# Substitutions in a minibinder against an Sm domain-containing protein

The target is an Sm domain-containing protein from the TACK group of archaea.

Target sequence: MKITPIKLLGRAVNTKITVKLKSGDEYTGILEKCDVNMNLIIVDAEEVNNGTTIAKYGRIFIRGNNILYVKLDSTQVIWT

Starting binder sequence: DDHIIEIITPYIEDGKPKRLVLVTEIDKKGNVRALAAFVVDEYGNAKRISFDEFEEKFEKIIEASQ

In silico complex, binder last:
């Protein structure tokens, strides 16, 4: 199966992610939903600055056009 | 106006921190597509990999994370 961004992010639904916006703003929270345009709904969202929470939000919507990167919460170890 | 979004999956391979990176593009209509895939080592050196290799590594990382 050919990898697509929406299918990749779909595997991260209900996991904690970090989203960095082009503005420099950074958010962490649980990915509730994503769509084919990479628009995101994040629950238990917190705005962070240099790793420190500076504001807490409930449910937020992030437009894909504003995203610089998404970091998935995957710290697992693999051996090859 | 098109722009680049990276999807970054940090992981540890053979005791070394790495990042699995999918580089995507969103166009003016909002359509998103994958452009390239990379493994980035602990020093920041990127090695381009095929989308098939990306998928295989991603599945292993997700399986390990449960």
């Amino acid at each position: 199966m050919k990898i697509t961004p929406i299918k990749l992010l779909g595997r991260a639904v209900n996991t904690k992610i970090t989203v960095k916006l082009k503005s420099g703003d950074e958010y962490t929270g649980i990915l509730e939903k994503c769509d084919v345009n990479m628009n995101l709904i994040i629950v238990d969202a917190e705005e962070v600055n240099n790793g420190t929470t500076i504001a807490k939000y409930g449910r937020i919507f992030i437009r894909g056009n504003n995203i610089l990167y998404v970091k998935l919460d995957s710290t697992q170890v693999i051996w090859t | 106006d098109d722009h680049i979004i990276e999807i970054i999956t940090p992981y540890i391979e053979d005791g070394k921190p790495k990042r699995l990176v999918l580089v995507t593009e969103i166009d003016k209509k909002g359509n998103v597509r994958a452009l390239a895939a990379f493994v980035v080592d602990e020093y920041g050196n990127a090695k381009r990999i095929s989308f098939d290799e990306f998928e295989e590594k991603f599945e292993k990382i997700i399986e390990a994370s449960q």

All structures, and the effect of every sequence change, are computed predictions rather than measurements.

## Round 1: His3→Phe and Ile8→Leu

With His3→Phe and Ile8→Leu, both in its first strand, the binder is predicted to bind far worse. In the parent sequence, the best design so far, His3 touches target Lys22 and hydrogen-bonds to the backbone of target Asn65, while Ile8 rests on target Tyr69 and Lys71. Phenylalanine lacks histidine's polar atoms, but the variant cannot be placed reliably, leaving the cause unclear. Neither substitution is kept.

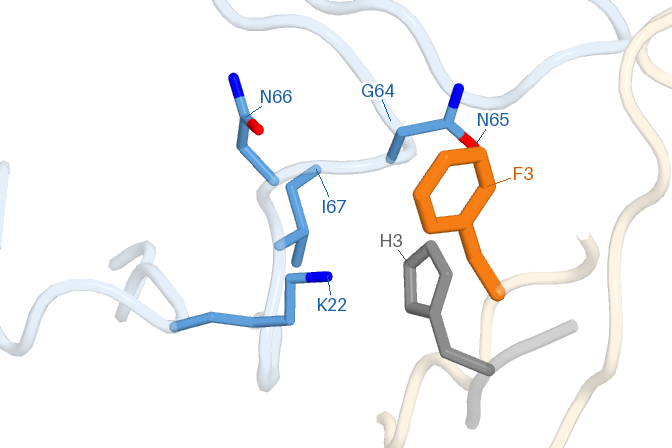
His3→Phe overlaid on the parent's pose near target Lys22 and Asn65, with the old side chain gray, the new one orange and target residues blue. These views use one predicted model apiece and draw its polar contacts as dashes; only those that persist from model to model count as bonds in the text.

## Round 2: Ile8→Met and Ala64→Ser

Ile8→Met with Ala64→Ser is expected to give a weaker binder. Met8 retains the contacts with target Tyr69 and Lys71 and the backbone hydrogen bonds to target Val70 and Leu72. In the binder's helix, position 64 shifts from target Gln76 to Val77. Flexible methionine may brace the strand less well than isoleucine, though either change could be responsible. Both are dropped.

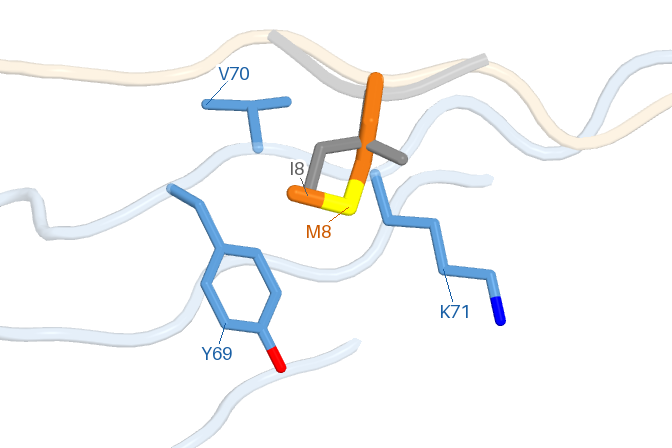
Ile8→Met beside target Tyr69, Val70 and Lys71.

## Round 3: Gly15→Glu and Lys29→Leu

The loop substitutions Gly15→Glu and Lys29→Leu leave predicted binding about the same. Neither original residue holds a steady contact, nor does Glu15, and Leu29 only grazes target Asn37. These side chains probably lie too far out to matter much, and the parent sequence stays.

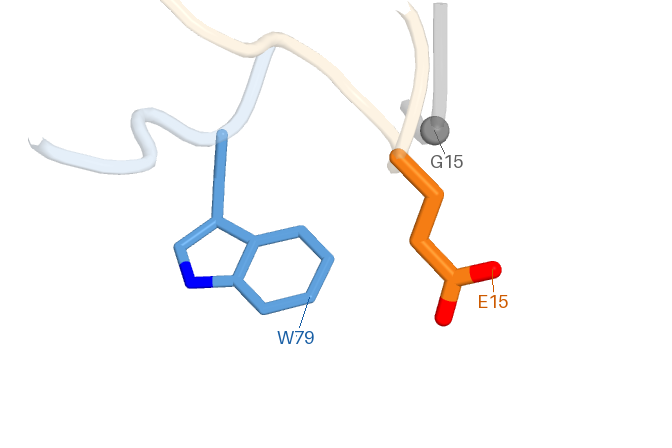
Gly15→Glu with target Trp79.

## Round 4: Lys60→Arg and Ser65→Ala

After Lys60→Arg and Ser65→Ala in the helix, the modelled interface improves. Lys60 hardly reaches target Ile78, whereas Arg60 lies against target Trp79, plausibly because its flat, charged group suits an aromatic ring. Position 65 touches the target only lightly either way, although alanine generally favors a helix. Both substitutions enter the parent sequence.

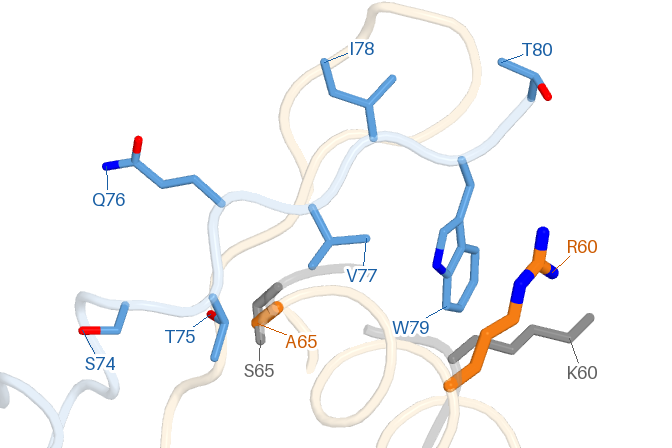
Ser65→Ala and Lys60→Arg along the target stretch from Ser74 to Thr80.

## Round 5: Ile26→Ser and Arg33→Lys

Ile26→Ser and Arg33→Lys, in the second and third strands, make little difference to predicted binding. Serine gives up isoleucine's contacts with target Gly64 and Asn65, suggesting that these are dispensable. Lys33 brushes target Pro5 just as arginine does. The pair is not adopted.

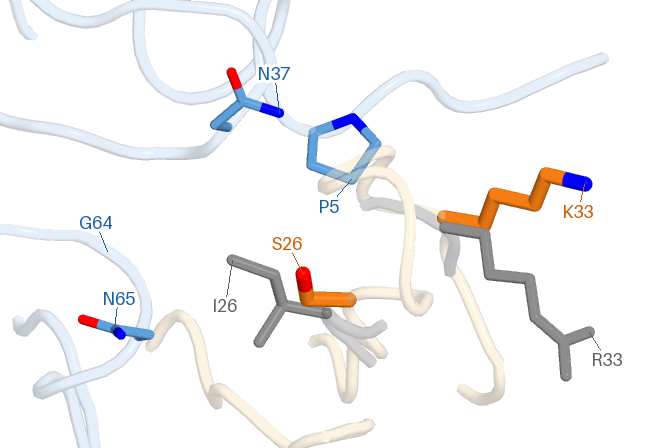
Ile26→Ser and Arg33→Lys with target Pro5, Asn37, Gly64 and Asn65.

## Round 6: Ile8→Trp and Ile62→His

The modelled interface deteriorates sharply with Ile8→Trp and Ile62→His. Trp8 keeps the same target neighbors and backbone bonds despite its bulk. In the helix, His62 loses isoleucine's contact with target Arg11, and binder Phe54 parts from target Ile3. A less well seated helix may contribute, but the tryptophan cannot be excluded. Both are discarded.

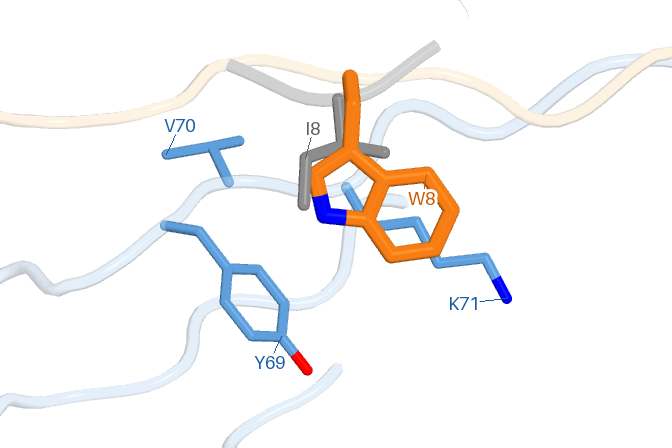
Ile8→Trp beside target Tyr69, Val70 and Lys71.

## Round 7: Ile4→Val and Glu59→Arg

Carrying Ile4→Val and Glu59→Arg, the design is predicted to bind worse. Strand position 4 skims target Ile67 and Leu68 with either side chain. Helix residue Glu59, however, forms a salt bridge with target Arg11, and Arg59 finds no lasting partner. Reversing that charge is the likelier cause, and the parent sequence stands.

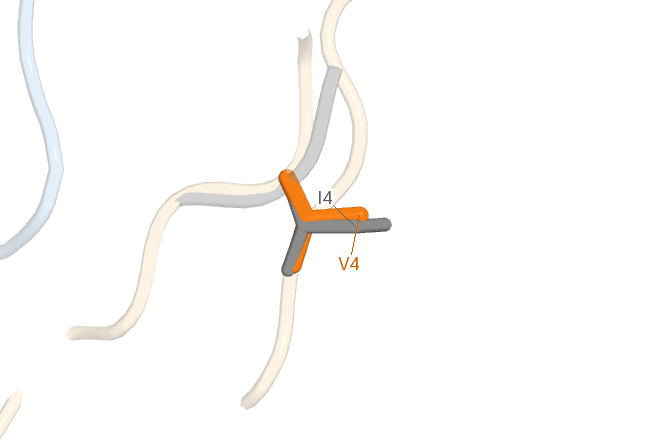
Ile4→Val, with no target residue near enough to be drawn.

## Round 8: Glu13→Val and Asp52→Gly

Glu13→Val with Asp52→Gly is expected to bind about as well as the parent sequence. Strand residue Val13 meets target Trp79 as glutamate does, so the charge seems unnecessary there. In the helix, Gly52 loses only a faint touch on target Met1. Binder Pro10 and Asp14 pick up contacts without evident benefit, and neither substitution is retained.

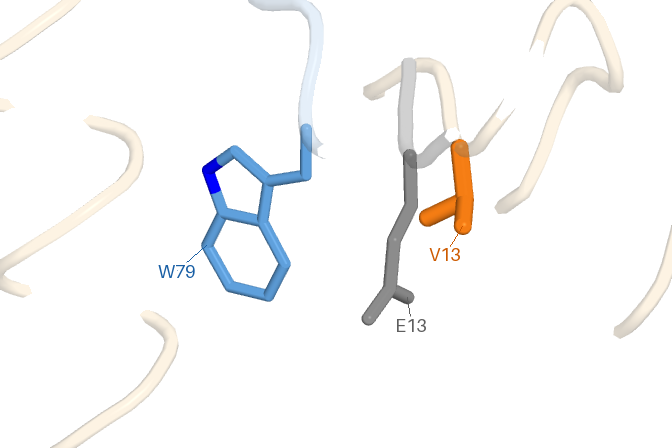
Glu13→Val next to target Trp79.

## Round 9: Thr9→Val and Ile62→Met

Thr9→Val and Ile62→Met are expected to make a stronger binder. Thr9 sits against target Thr75, while Val9 meets target Leu72 instead. Valine preserves threonine's strand-favoring branched shape but replaces its hydroxyl with a methyl, which should suit a leucine neighbor. Met62 maintains the contact with target Arg11 and may also contribute. Both join the parent sequence.

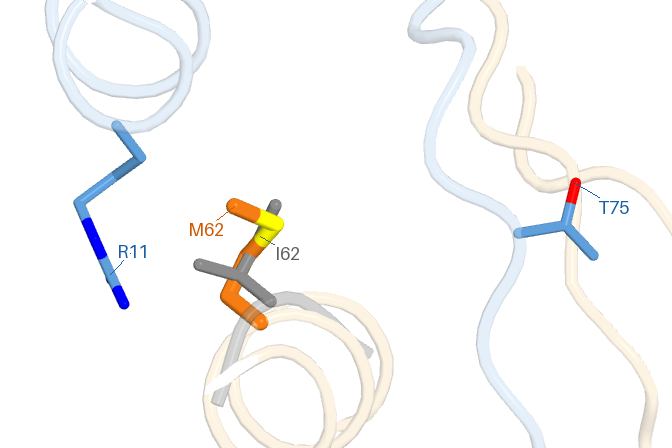
Ile62→Met with target Arg11 and Thr75.

## Round 10: Glu6→Ala and Ile8→Val

With Glu6→Ala and Ile8→Val, predicted binding is much worse. The first strand's backbone bonds to target Leu68, Val70 and Leu72 survive, but the shorter Val8 no longer reaches target Tyr69, and binder Ile26 leaves target Asn65. Backbone pairing alone thus appears insufficient, although the cost of trimming Glu6 cannot be separated out. Neither change is kept.

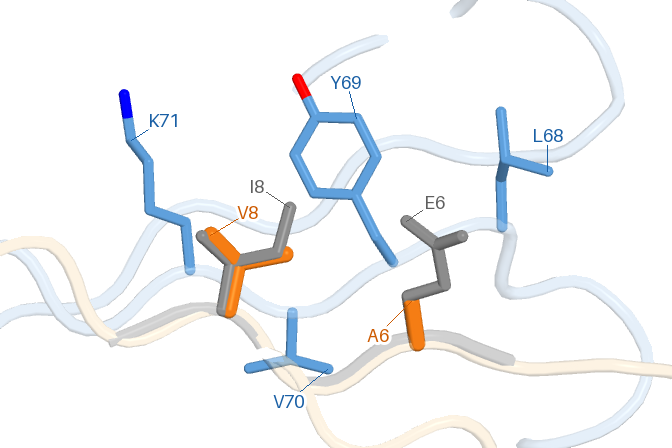
Ile8→Val and Glu6→Ala opposite target Leu68, Tyr69, Val70 and Lys71.

## Round 11: Val9→Asp and Glu55→Asp

Val9→Asp plus Glu55→Asp is expected to yield a far weaker binder. In the parent sequence, Val9 contacts target Leu72 and helix residue Glu55 contacts target Ile3; the variant has no dependable placement. Aspartate is a poor strand former and would put a charge beside the leucine, making position 9 a plausible culprit. The pair is rejected.

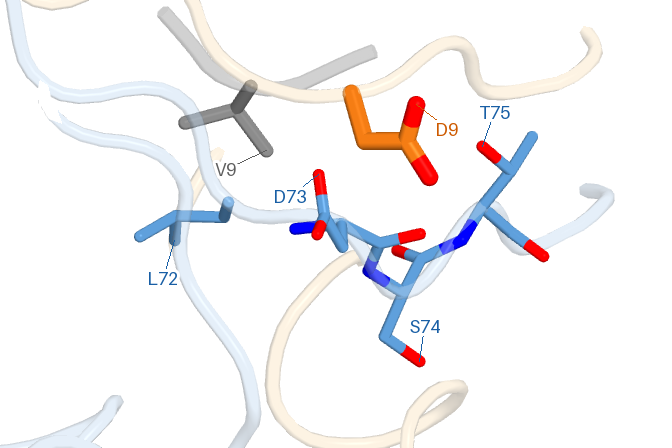
Val9→Asp overlaid on the parent's pose, near target Leu72 through Thr75.

## Round 12: Ile7→Lys and Tyr11→Phe

Ile7→Lys and Tyr11→Phe cause the modelled interface to deteriorate severely. In the first strand, Ile7 nestles among target Pro5, Leu8, Leu9 and Met38, and Tyr11 leans on target Ile78. No trustworthy arrangement emerges for the variant. Burying lysine's charge in that nonpolar pocket probably costs more than removing tyrosine's hydroxyl. Both are dropped.

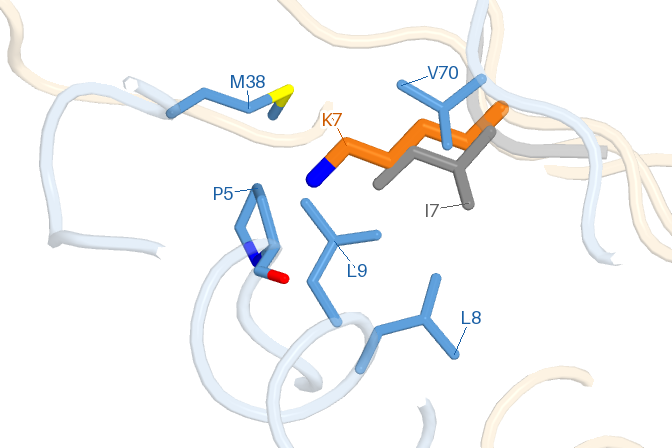
Ile7→Lys overlaid on the parent's pose, among target Pro5, Leu8, Leu9 and Met38.

## Round 13: His3→Ser and Thr24→Asp

Predicted binding holds steady with His3→Ser and Thr24→Asp. Ser3 trades histidine's hydrogen bonds to the backbone of target Asn65 and Ile67 for bonding to target Lys22, which may compensate. In the second strand, Asp24 rests on target Pro5 as threonine does. The parent sequence is unchanged.

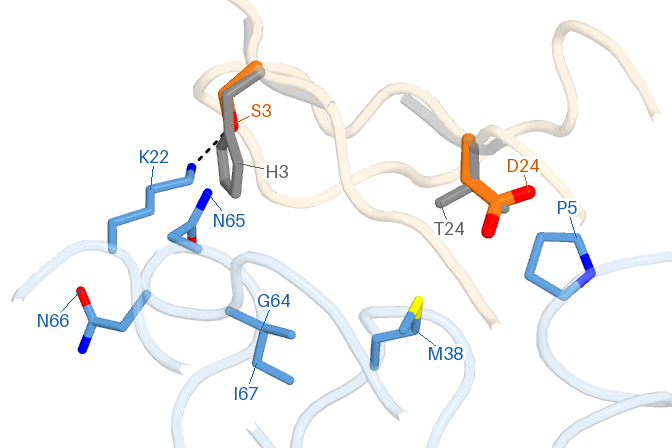
His3→Ser and Thr24→Asp with target Pro5, Lys22, Asn65 and Ile67.

## Round 14: His3→Gln and Asp14→Glu

The variant with His3→Gln and Asp14→Glu is predicted to bind worse. Gln3, like serine before it, hydrogen-bonds to target Lys22. Loop residue Asp14 bonds to target Ile78 through its backbone, touches target Trp79 and hydrogen-bonds to target Thr80; the longer Glu14 sustains none of this. That loss may contribute, but it is not tested alone. Neither substitution is carried forward.

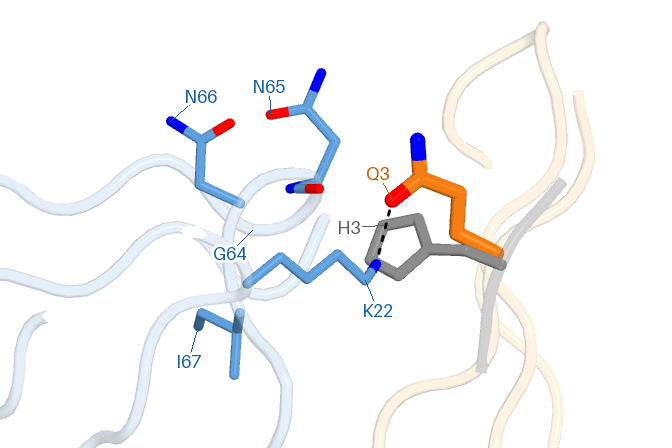
His3→Gln near target Lys22, Asn65 and Ile67.

## Round 15: His3→Lys and Ile26→Gln

His3→Lys and Ile26→Gln leave the modelled interface about as good as before. Lys3 loses histidine's hydrogen bonds and scarcely meets the like-charged target Lys22. Gln26 stays against target Asn65 and bonds to the backbone of target Asn37, while the backbone of binder Asp2 bonds to target Lys22. Gains and losses may cancel, and the parent sequence stays.

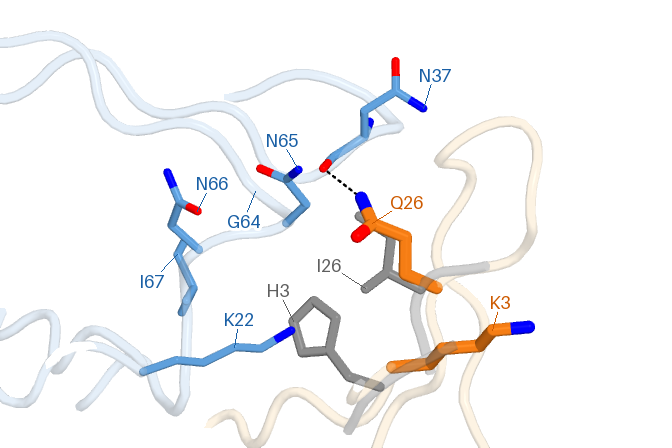
Ile26→Gln and His3→Lys with target Lys22, Asn37 and Asn65.

## Round 16: Tyr11→Pro and Glu59→Asp

A much weaker binder is expected from Tyr11→Pro and Glu59→Asp. Asp59 preserves the salt bridge to target Arg11, but Pro11 loses tyrosine's contact with target Ile78, and binder His3 and Ile7 also shed contacts. Proline restricts the backbone and lacks an amide hydrogen, so it may distort the whole first strand. Both changes are discarded.

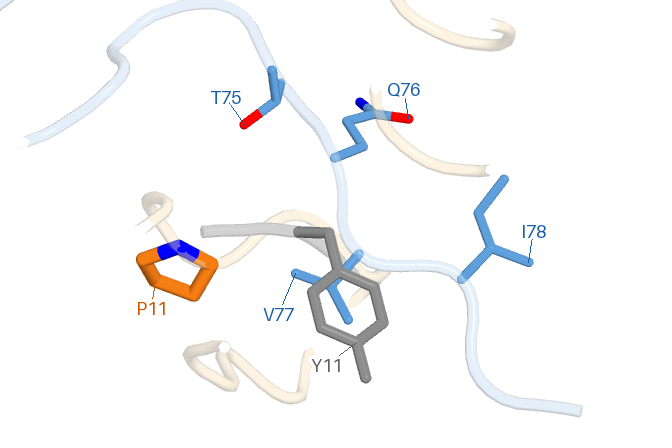
Tyr11→Pro beside target Thr75 through Ile78.

## Round 17: Ile7→His and Glu55→Ile

With Ile7→His and Glu55→Ile, the design is predicted to bind far worse. Its position on the target is too uncertain to read new contacts, including any between Ile55 and target Ile3. As in round 12, a polar side chain replaces the isoleucine facing target Leu8, Leu9 and Met38, suggesting that this pocket needs a nonpolar occupant. Neither change is kept.

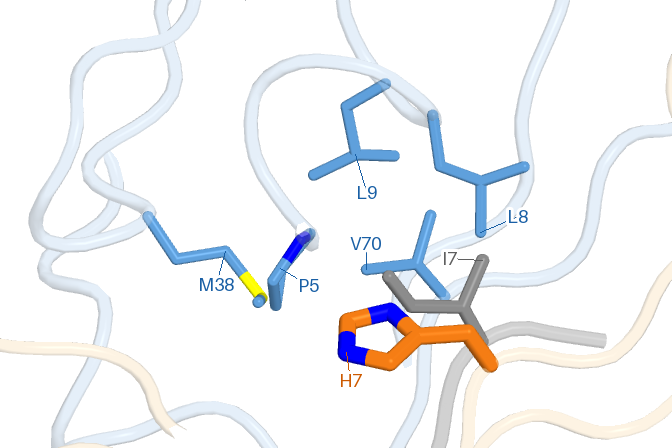
Ile7→His overlaid on the parent's pose, among target Pro5, Leu8, Leu9 and Met38.

## Round 18: Asp14→Ser and Ala65→Met

Asp14→Ser with Ala65→Met has little effect on predicted binding. Ser14 abandons aspartate's hydrogen bonds and merely grazes target Ile78. Met65 keeps target Gln76 and adds target Ser74, while binder Ile61 and Ala64 gain contacts nearby. Either the helix offsets the loss, or Asp14 matters less than round 14 suggests. The parent sequence stands.

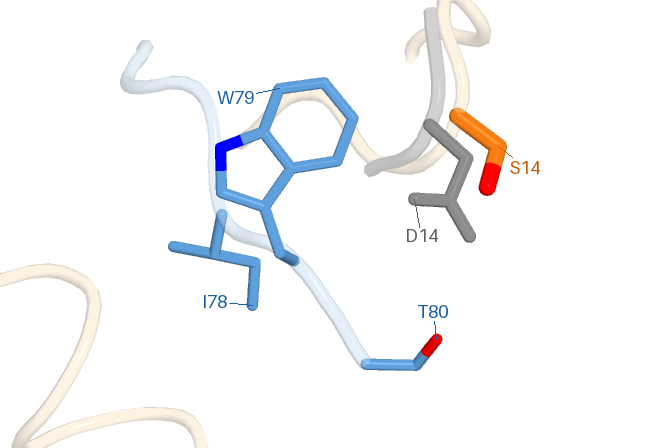
Asp14→Ser near target Ile78, Trp79 and Thr80.

## Round 19: Thr24→Asp and Glu55→Ala

The modelled interface improves with Thr24→Asp and Glu55→Ala. Asp24 remains against target Pro5, while position 55 switches from target Ile3 to Met1. A small, helix-favoring alanine may suit this nonpolar patch better than a charge. Because Thr24→Asp brings no net gain in round 13, alanine is the likelier contributor, though neither is tested alone. Both are kept.

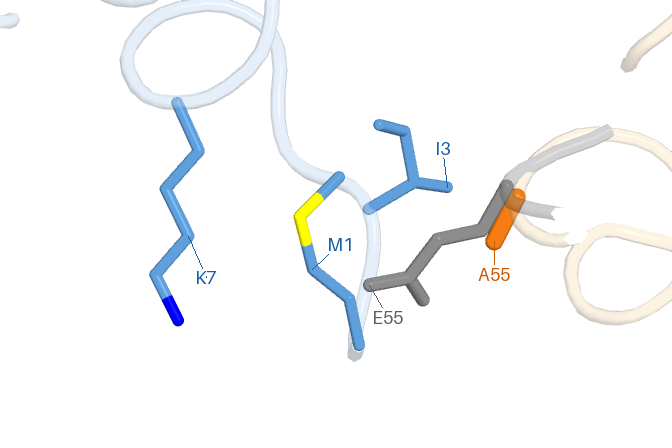
Glu55→Ala with target Met1, Ile3 and Lys7.

## The resulting design

The best design comes from round 19 and is predicted to bind far better than the starting one. It carries Thr9→Val, Thr24→Asp, Glu55→Ala, Lys60→Arg, Ile62→Met and Ser65→Ala.

Final binder sequence: DDHIIEIIVPYIEDGKPKRLVLVDEIDKKGNVRALAAFVVDEYGNAKRISFDEFAEKFERIMEAAQ

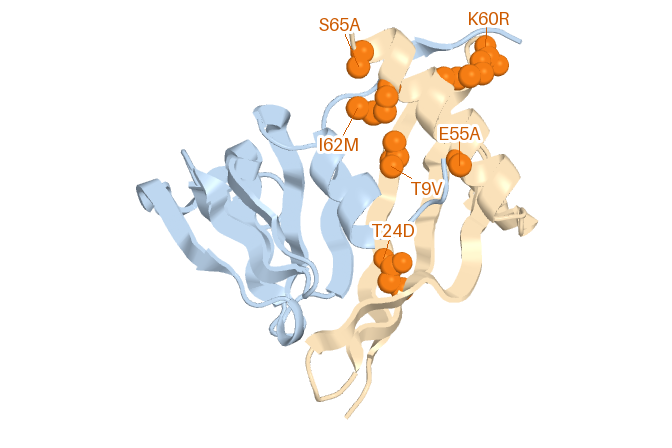
The final complex, with the target pale blue, the binder pale orange and side chains that differ from the start as orange spheres.

## What this target wants from a binder

The predictions favor a binder strand whose backbone pairs with target Leu68, Val70 and Leu72, then Gln76 and Ile78. Along it, they favor branched nonpolar side chains: Ile7 in the pocket around target Leu8 and Met38, Ile8 across target Tyr69 and Lys71, and Val9 against target Leu72. Farther along, the best design retains aromatic Tyr11 on target Ile78 and Asp14 bonded to target Thr80.

In the helix, the favored design places Phe51, Phe54 and Phe58, all left untested, against the patch around target Ile3 and Leu8. It combines a small residue at 55 near target Met1, an acid at 59 and methionine at 62 beside target Arg11, arginine at 60 by target Trp79, and alanine at 65.

The predictions argue against polar residues at binder position 7, aspartate at 9, proline at 11 and positive charge at 59. Every variant replacing Ile8 also fares worse, even with similar side chains. Positions 13, 15, 26, 29, 33 and 52 appear more tolerant. Since substitutions always come in pairs, each single-position preference remains an inference.